Side-chain swaps in a minibinder against an Mrr domain protein

The target is a type IV restriction endonuclease Mrr domain-containing protein from Oomycota, and the sequence used may be a single domain of it. The site lies near the C-terminal end of that sequence, mostly on strands and their adjoining loops.

Target sequence: MLGTLRTNREKGLAFEQQVVRLMQTLNCELQATQQSRDGGIDHQGFWTLPDLEVDVVTQCKNESKPVGVHYVREFHGVLSFFPRTTMGLFASASGYSLYAQRFFLRMTHPAILCTVDTKSGRLTSFLLNDRAQTLLPKLTVGSLFVNQEHALALTYGDKILG

Starting binder sequence: SELAETVLLLFEYLFDKYPDESFLVIFQYSGSDIQVYFDIKKKELSLSDADSDRKIFVPVKDREDLFEKLEELLKEFE

Computed backbone of the complex, before any changes:
């Protein structure tokens, strides 16, 4: 049974590292945190864009079901200890419930909800609340459909990120 | 003009990566979903806004013509 325990823990850690690698392709450097005081932060770092740099804190959930509102509320509580110039980034392997998304839209701290496909390591959703969009005014998220395949493209001003 | 820059940038990328395919770009602008579609078989560009019944279709003869007409279409929606 040791192999099973290691596999589940490894899946969680692998997803966290997947998020680091993904965000690195978007010019966001993240480092894992050990033993956060609040227990709600997996990474800290900064996102470097052509005309600004934004501090980022993350939380990741690799669960088989969509992230519920209680996780997003908890993340909001953790974010309250950071300046309003720090971006919160929540990453899910399986998306978000409708109630989680509704709470997210009303959050008073800049935040992003993204979904990362664990098989490919690619973004499948990337949602900014109003506070996040204000902090990143030149960021645009586009959905591309080619030959019935969907991909997300992020642009910042005149550059495609990634 | 941010709309135009973003769409032109994504179309350049799509033409380079998928030169023989039709493609659709959807993005949110001013609280509305803007859809831009290129149909390679019809050689036709279309632009629509989810908040209105407005749909514009424009024939295109080549890549250079497409980008010229795409820029004009985007100005009409802004």
């Amino acid at each position: 049974m040791l192999g099973t325990l290691r596999t589940n823990r490894e899946k969680g850690l692998a997803f966290e590292q997947q998020v680091v690698r993904l965000m690195q392709t978007l010019n966001c450097e993240l480092q894992a945190t050990q033993q956060s005081r609040d227990g709600g932060i997996d990474h800290q770092g900064f996102w470097t864009l052509p005309d600004l740099e934004v501090d980022v804190v993350t939380q990741c959930k690799n669960e088989s079901k969509p992230v519920g509102v209680h996780y997003v509320r908890e993340f909001h509580g953790v974010l309250s200890f950071f300046p309003r110039t720090t971006m919160g980034l929540f990453a899910s392997a399986s998306g978000y419930s409708l109630y989680a998304q509704r709470f997210f839209l009303r959050m008073t701290h800049p935040a992003i909800l993204c979904t990362v496909d664990t098989k490919s390591g690619r973004l499948t959703s990337f949602l900014l609340n109003d506070r996040a969009q204000t902090l990143l005014p030149k960021l645009t998220v586009g959905s591309l459909f080619v030959n019935q395949e969907h991909a997300l493209a992020l642009t910042y001003g005149d550059k495609i990120l990634g | 003009s941010e709309l135009a820059e973003t769409v032109l940038l994504l179309f350049e990328y799509l033409f380079d990566k998928y030169p023989d395919e039709s493609f659709l770009v959807i993005f949110q602008y001013s609280g509305s979903d803007i859809q831009v579609y290129f149909d390679i078989k019809k050689k036709e560009l279309s632009l629509s806004d989810a908040d209105s019944d407005r749909k514009i279709f424009v024939p295109v003869k080549d890549r250079e013509d497409l980008f010229e007409k795409l820029e004009e279409l985007l100005k009409e929606f802004e």

All structures here are computed, and every change in binding is a prediction, not a measurement.

The binder has 78 residues, so every residue numbered above 100 is the target's. At the start, the binder's first helix rests on target Thr140, Leu144, Thr155 and Asp158 through Ile160, while its first strand forms backbone hydrogen bonds with Ser143 and Phe145. Each trial alters the best design so far, called the reference, and its swaps carry forward only if it improves on that design.

Problem 1. Is predicted binding lower or higher after Val25Ile, Tyr29Asn and Asp51Ala?

Solution. Neither; it is essentially the same. On the first strand, Ile25 lies against target Leu144 as valine does. Asn29 only grazes the target, and loop position 51 has no lasting contact either way. A new hydrogen bond from Ser30 to Gln133 brings no evident gain.

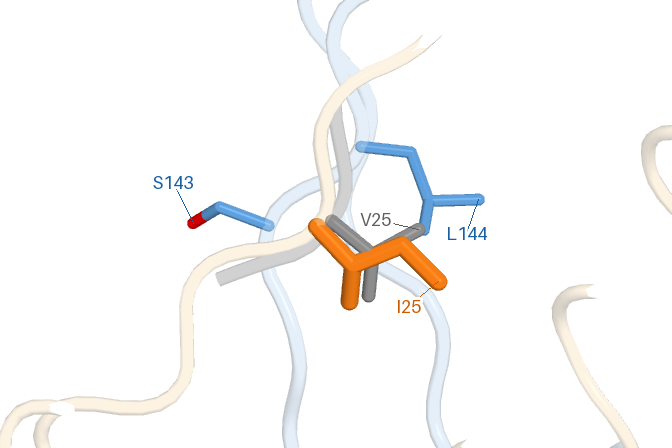
Val25Ile beside target Ser143 and Leu144, with the old side chain gray, the new one orange and target residues blue. These views use one predicted model apiece and draw its polar contacts as dashes; a bond that most other predictions lack is treated as absent in the text.

Problem 2. How does the variant with Leu10Phe, Tyr13Arg and Ile26Val compare with the reference in predicted affinity?

Solution. It falls far short. The variant cannot be placed reliably, so its contacts are unknown. In the reference, helix residues Leu10 and Tyr13 together cover target Leu144, Thr155 and Ile160. Extra bulk and charge may suit this largely nonpolar patch poorly, though the strand swap could also contribute.

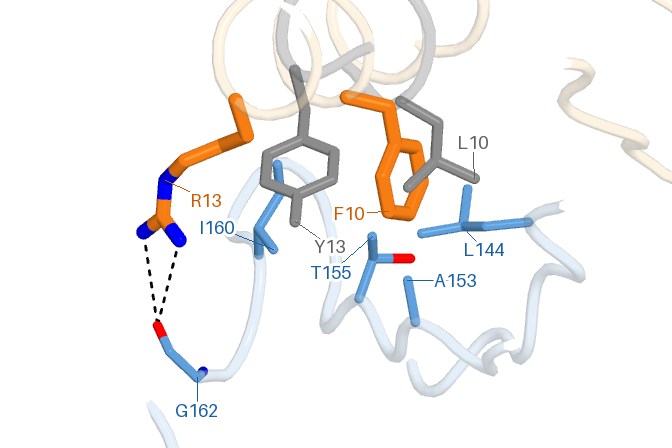
Leu10Phe and Tyr13Arg near target Leu144, Ala153, Thr155 and Ile160.

Problem 3. After Leu24Glu and Gln28Thr, is the binder expected to attach better?

Solution. No, it is expected to attach less well. Glu24 keeps the backbone hydrogen bond to target Phe145 but gives up leucine's packing against that residue, a plausible cost. Neither residue at strand position 28 holds a steady contact.

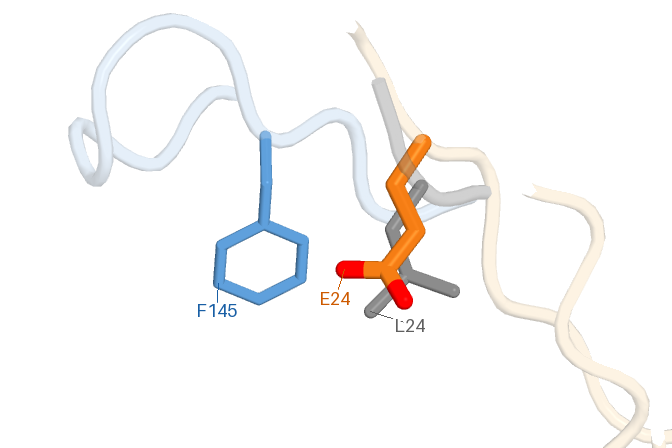
Leu24Glu beside target Phe145.

Problem 4. Do Leu10Asp, Glu21Met and Leu24Phe leave predicted binding unchanged?

Solution. No, it drops sharply, and no trustworthy pose emerges. The original residues touch target Thr155 and Ile160, Val146 and Asn147, and Phe145, respectively. Burying a charged aspartate in place of Leu10 would be costly, but its effect is not separated from the others.

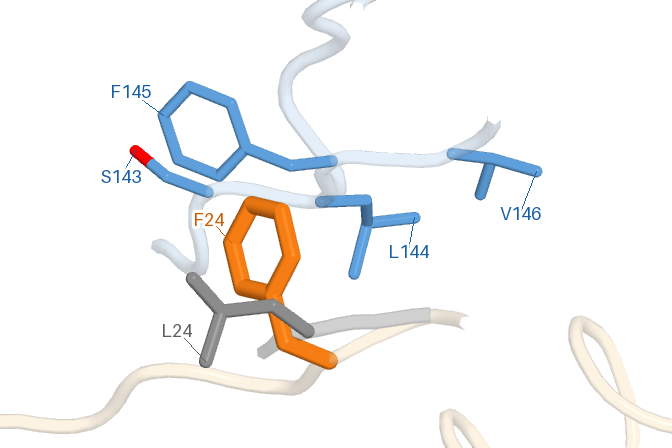
Leu24Phe, with the variant laid onto the earlier design's pose, near target Ser143 through Val146.

Problem 5. What do Val25Ile, Phe27Val and Tyr29Asn do to computed affinity?

Solution. They raise it, and this variant becomes the reference. Ile25 still meets target Leu144, Val27 skims Thr140 through Gly142 as phenylalanine does, and Asn29 brushes Gln133. Elsewhere, Gln28 gains a backbone hydrogen bond with Val141, Ser30 bonds to Asp130, and Glu2 reaches Lys138. Comparison with trial 1 suggests that a smaller residue at 27 lets the strands pair further, although it may need its companions.

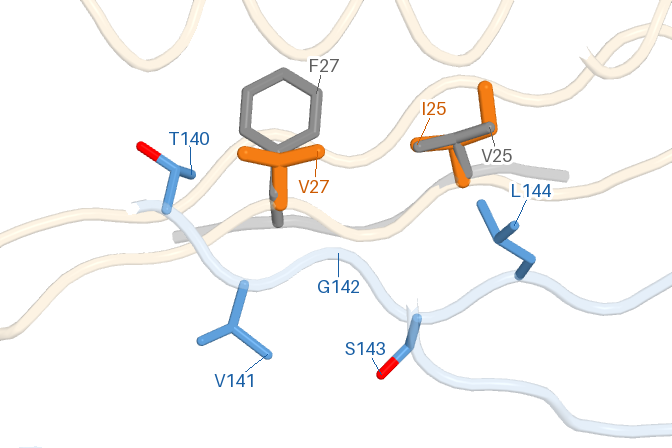
Phe27Val and Val25Ile along target Thr140 through Leu144.

Problem 6. What is the predicted effect of Leu3Asp, Tyr13Phe and Leu24Asn?

Solution. Unfavourable: modelled binding suffers. Each new residue keeps its predecessor's contacts, with Asp3 grazing target Thr140, Phe13 on Ile160 and Asn24 on Phe145. The backbone bond from Gln28 to Val141 disappears, which may matter, but the local contacts do not show why.

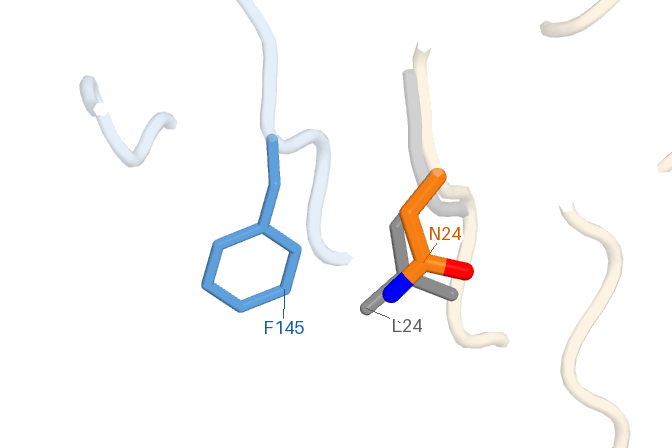
Leu24Asn beside target Phe145.

Problem 7. Is computed binding lower or higher after Glu2Ala, Leu10Val and Leu24Phe?

Solution. Much lower. Leu10 spans target Leu144, Ala153, Thr155 and Ile160, whereas the shorter valine reaches only Leu144. Ala2 loses Lys138 and Leu14 loses Leu144, while Phe24 retains Phe145. A less snugly seated helix is a likely explanation.

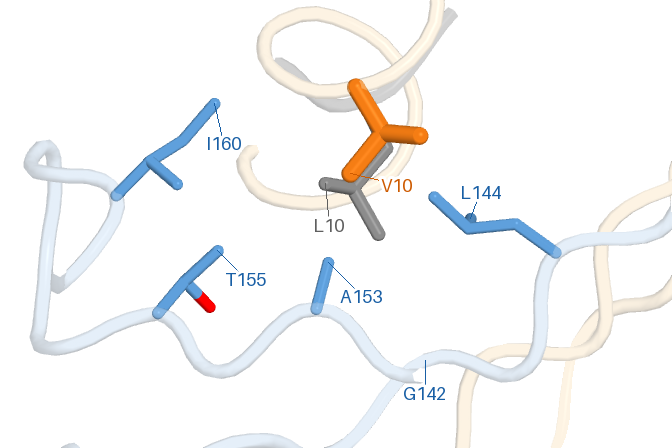
Leu10Val facing target Leu144, Ala153, Thr155 and Ile160.

Problem 8. How does a Leu24Glu and Gln28Thr variant of the current reference compare with it in predicted affinity?

Solution. It outperforms the reference and replaces it. Glu24 again gives up packing on target Phe145, but both swapped positions keep their backbone bonds. Asn29 now hydrogen-bonds to Thr140 and the Leu139 backbone, and Ser30 trades Asp130 for a backbone hydrogen bond to Gln133.

The same pair is unfavourable in trial 3, where position 29 is tyrosine and position 28 is unpaired. Threonine favours strands and may help only once this stretch lies against the target.

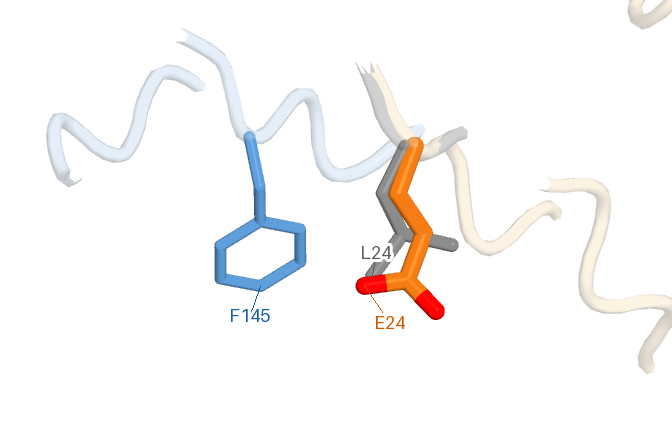
Leu24Glu next to target Phe145.

Problem 9. After Leu14Tyr, Glu21Lys and Glu24Lys, is the binder predicted to attach better?

Solution. No, far less well. Tyr14 adds target Ala153 to its Leu144 contact, and Phe23 also reaches Leu144, but Leu10 and Ile25 lose it. The larger ring may disrupt the shared packing there. Lys21 keeps the loop's contacts, and Lys24 gains packing on Phe145.

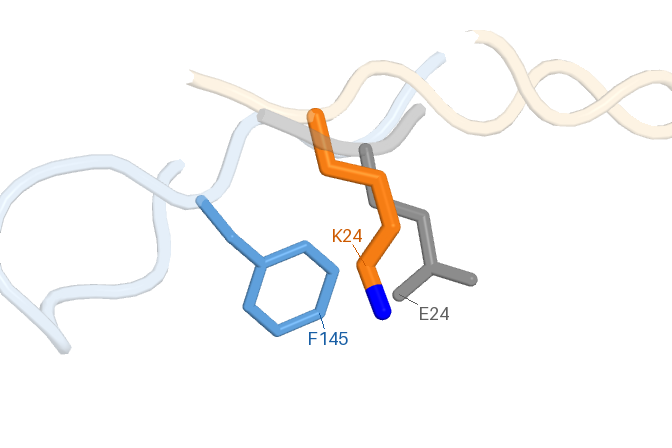
Glu24Lys beside target Phe145.

Problem 10. Do Glu2Tyr, Tyr13Leu and Ile26Asn leave modelled binding unchanged?

Solution. Yes, essentially. Tyr2 covers target Pro137 as well as Lys138, while Leu13 loses Leu144 and scarcely reaches Ile160. Asn26 keeps the backbone bond to Ser143 but leaves Phe145, which Glu24 now leans on. Gains and losses may cancel.

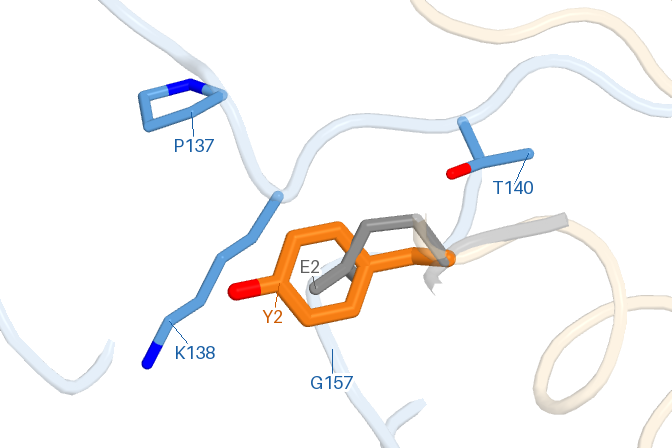
Glu2Tyr near target Pro137, Lys138, Thr140 and Gly157.

Problem 11. What do Glu2Leu, Leu9Gln and Leu14Phe do to predicted affinity?

Solution. They lower it greatly. Leu2 stays on target Lys138. Polar Gln9 bonds to the Asp158 backbone but loses Thr155 and Lys159, and Thr6 loses its hydrogen bond to Thr155. Phe14 reaches Ala153 while Leu10 and Ile25 come off Leu144, echoing trial 9 and again suggesting crowding by a ring at 14.

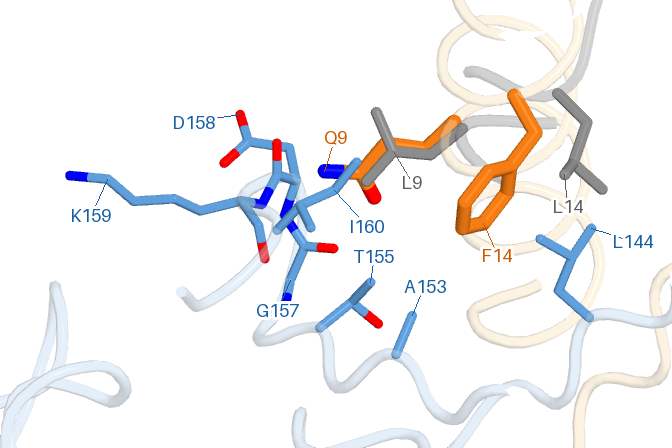
Leu9Gln and Leu14Phe near target Leu144, Ala153, Thr155, Asp158 and Ile160.

Problem 12. How would you characterise the effect of Glu5Arg, Phe23Met and Asn29Tyr?

Solution. Unfavourable: predicted binding suffers. Arg5 forms a salt bridge with target Asp158, and Met23 keeps Val146. However, Tyr29 loses asparagine's hydrogen bonds to Thr140 and the Pro137 and Leu139 backbones, and the bonds from Thr28 to Val141 and Thr6 to Thr155 also go. These losses probably outweigh the salt bridge.

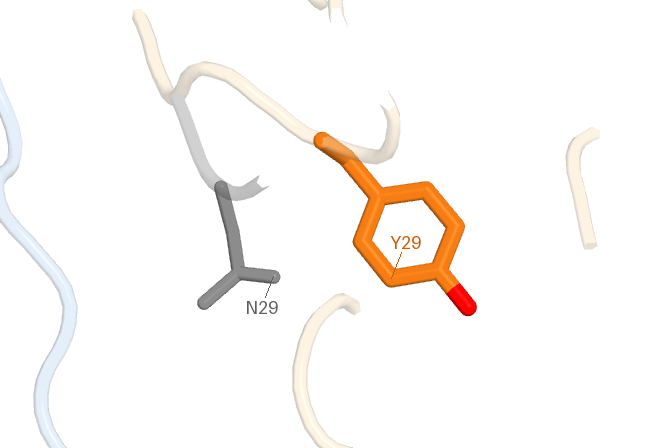
Asn29Tyr, with the old binder laid onto the new pose and no target residue close enough to draw.

Problem 13. After Glu2Ser, Glu21His and Val27Trp, is the binder expected to attach better?

Solution. No, much less well. Trp27 presses on target Thr140 through Gly142 and Ala153, and His21 adds a hydrogen bond to Asn147. Yet Thr6 loses Thr140 and Thr155, and Ser2 loses Lys138. The bulky tryptophan may gain its contacts by wedging the helix away.

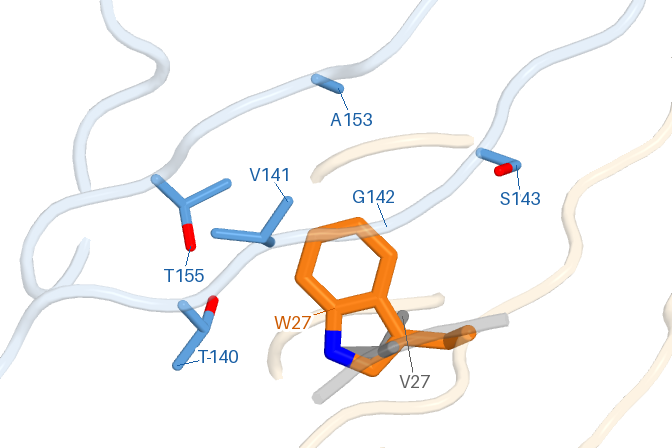
Val27Trp against target Thr140 through Ser143, Ala153 and Thr155.

Problem 14. Do Glu2Asp, Thr6Ile and Ile26Val leave computed binding unchanged?

Solution. No, it goes down. Ile6 lacks the hydroxyl that bonds to target Thr155, and the shorter Asp2 misses Lys138. Val26 preserves its contacts, but farther along the strand Thr28 and Asn29 lose bonds to Val141, Leu139 and Thr140. This end of the interface appears to loosen.

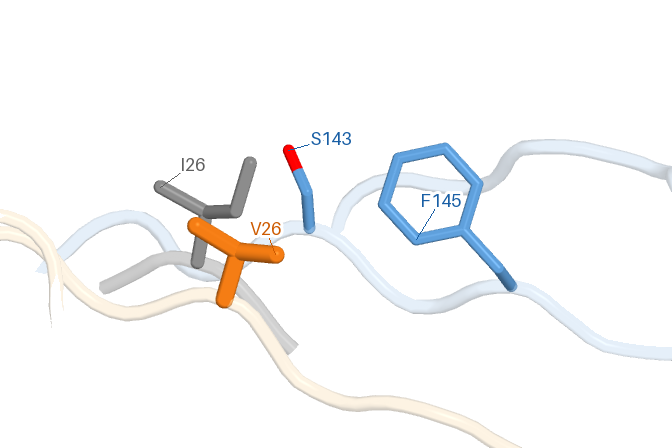
Ile26Val beside target Ser143 and Phe145.

Problem 15. How does the variant with Glu21Arg, Phe23Gln and Ile25Leu compare with the reference in predicted affinity?

Solution. It falls far short. Arg21 loses target Asn147, and polar Gln23 only brushes Val146, where phenylalanine sits firmly. Leu25 keeps Leu144, but Leu10 loses it, and Thr6 no longer bonds to Thr155. The disturbance seems to spread from strand to helix.

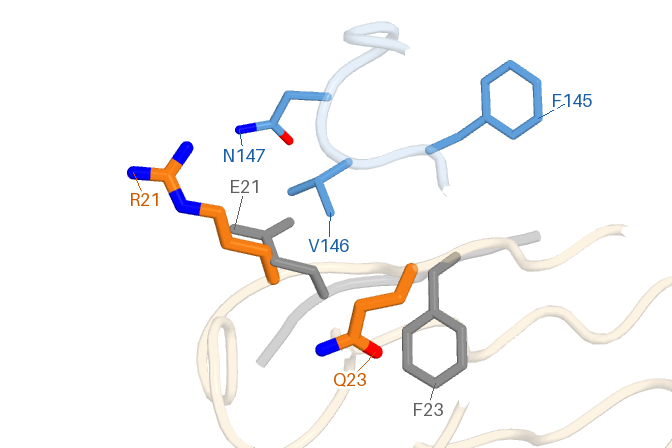
Glu21Arg and Phe23Gln near target Phe145, Val146 and Asn147.

Problem 16. What do Thr6Ile, Leu9Val and Leu10Lys do to modelled affinity?

Solution. They lower it steeply, leaving the binder's placement uncertain. All three original helix residues touch target Thr155, and the leucines also cover Ile160. Removing a hydroxyl, shortening a side chain and introducing a charge plausibly spoil that fit together.

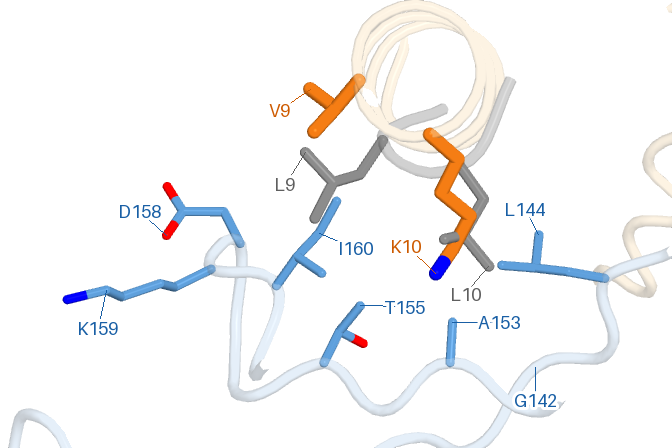
Leu10Lys and Leu9Val near target Leu144, Thr155 and Asp158 through Ile160.

Problem 17. How would you characterise the effect of Glu5Arg, Glu21Ser and Asp33Glu?

Solution. Favourable: predicted binding improves, making this the reference. Where Glu5 merely grazes target Gly157, Arg5 rests on Gly157 and Asp158, and its positive charge should suit that acidic neighbour. Ser21 exchanges packing on Val146 and Asn147 for a hydrogen bond to Asn147. Position 33, on the second strand, has no steady contact before or after. No swap here is tested alone.

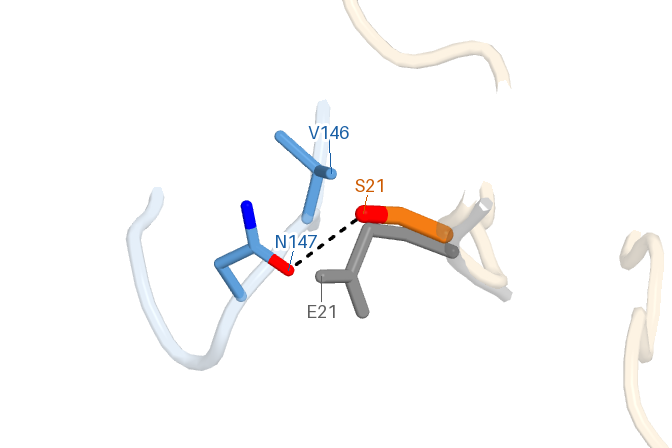
Glu21Ser beside target Val146 and Asn147.

Problem 18. Is predicted binding lower or higher after Arg5Asn and Ser30Asn?

Solution. Neither; it is about the same. Asn5 loses target Asp158, while loop residue Asn30 keeps the backbone hydrogen bond to Gln133 and adds packing there. Either these changes offset each other or neither matters much.

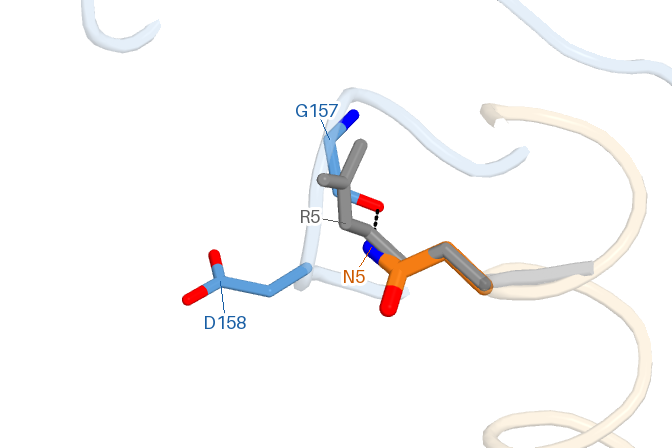
Arg5Asn near target Gly157 and Asp158.

Problem 19. After Tyr13Leu, Val36Ala and Asp53Gly, is the binder expected to attach better?

Solution. No, about as before. Leu13 keeps target Ile160 but loses Leu144, and Leu10 slips off Thr155. Positions 36 and 53 make no lasting target contact. As in trial 10, the ring at 13 appears dispensable.

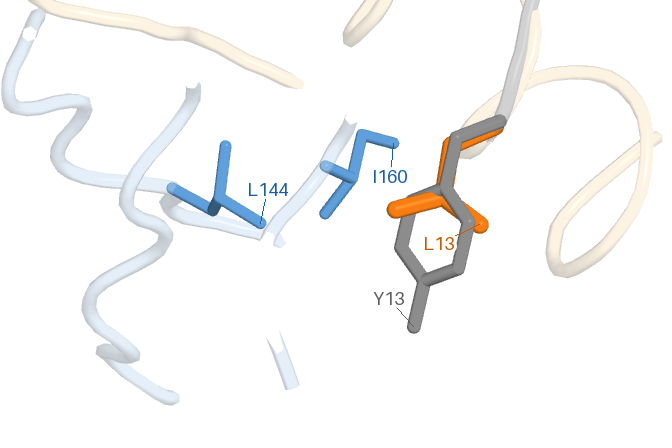
Tyr13Leu near target Leu144 and Ile160.

The best design overall comes from trial 17. It carries Glu5Arg, Glu21Ser, Leu24Glu, Val25Ile, Phe27Val, Gln28Thr, Tyr29Asn and Asp33Glu. Its interface is confidently modelled, and it is predicted to bind far better than the starting design.

Final binder sequence: SELARTVLLLFEYLFDKYPDSSFEIIVTNSGSEIQVYFDIKKKELSLSDADSDRKIFVPVKDREDLFEKLEELLKEFE

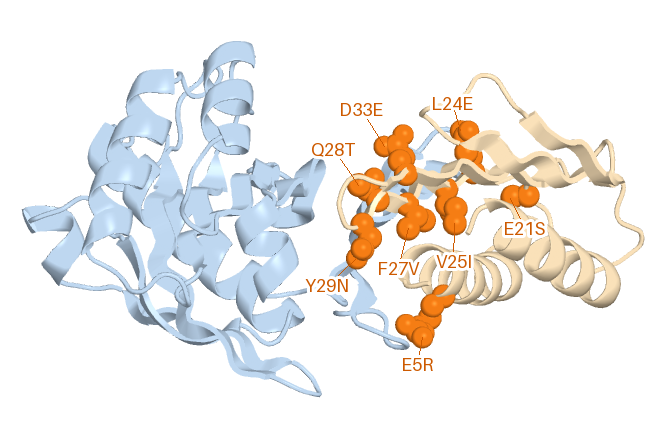
The whole final complex, with the target pale blue, the binder pale orange and side chains that differ from the start as orange spheres.

Against this target, the predictions favour a helix that covers Leu144, Thr155 and Ile160 with leucines at binder positions 9, 10 and 14, supported by Ile25 on the strand and a hydrogen bond from Thr6. Every variant that replaces one of those leucines fares far worse, though always alongside other swaps. Position 13 accepts tyrosine or leucine.

They also favour a strand paired through the backbones of positions 24, 26 and 28 with target Phe145, Ser143 and Val141. The best arrangement has compact Val27, then Thr28, then Asn29 to hydrogen-bond around Thr140. At the other end, Phe23 covers Val146 and the small, polar Ser21 meets Asn147.

The predictions argue against charge or a change of size at 10, aromatic rings at 14, bulk at 27, and loss of the Thr6 hydroxyl or Asn29 amide. They favour added contacts only where the helix packing and strand pairing survive.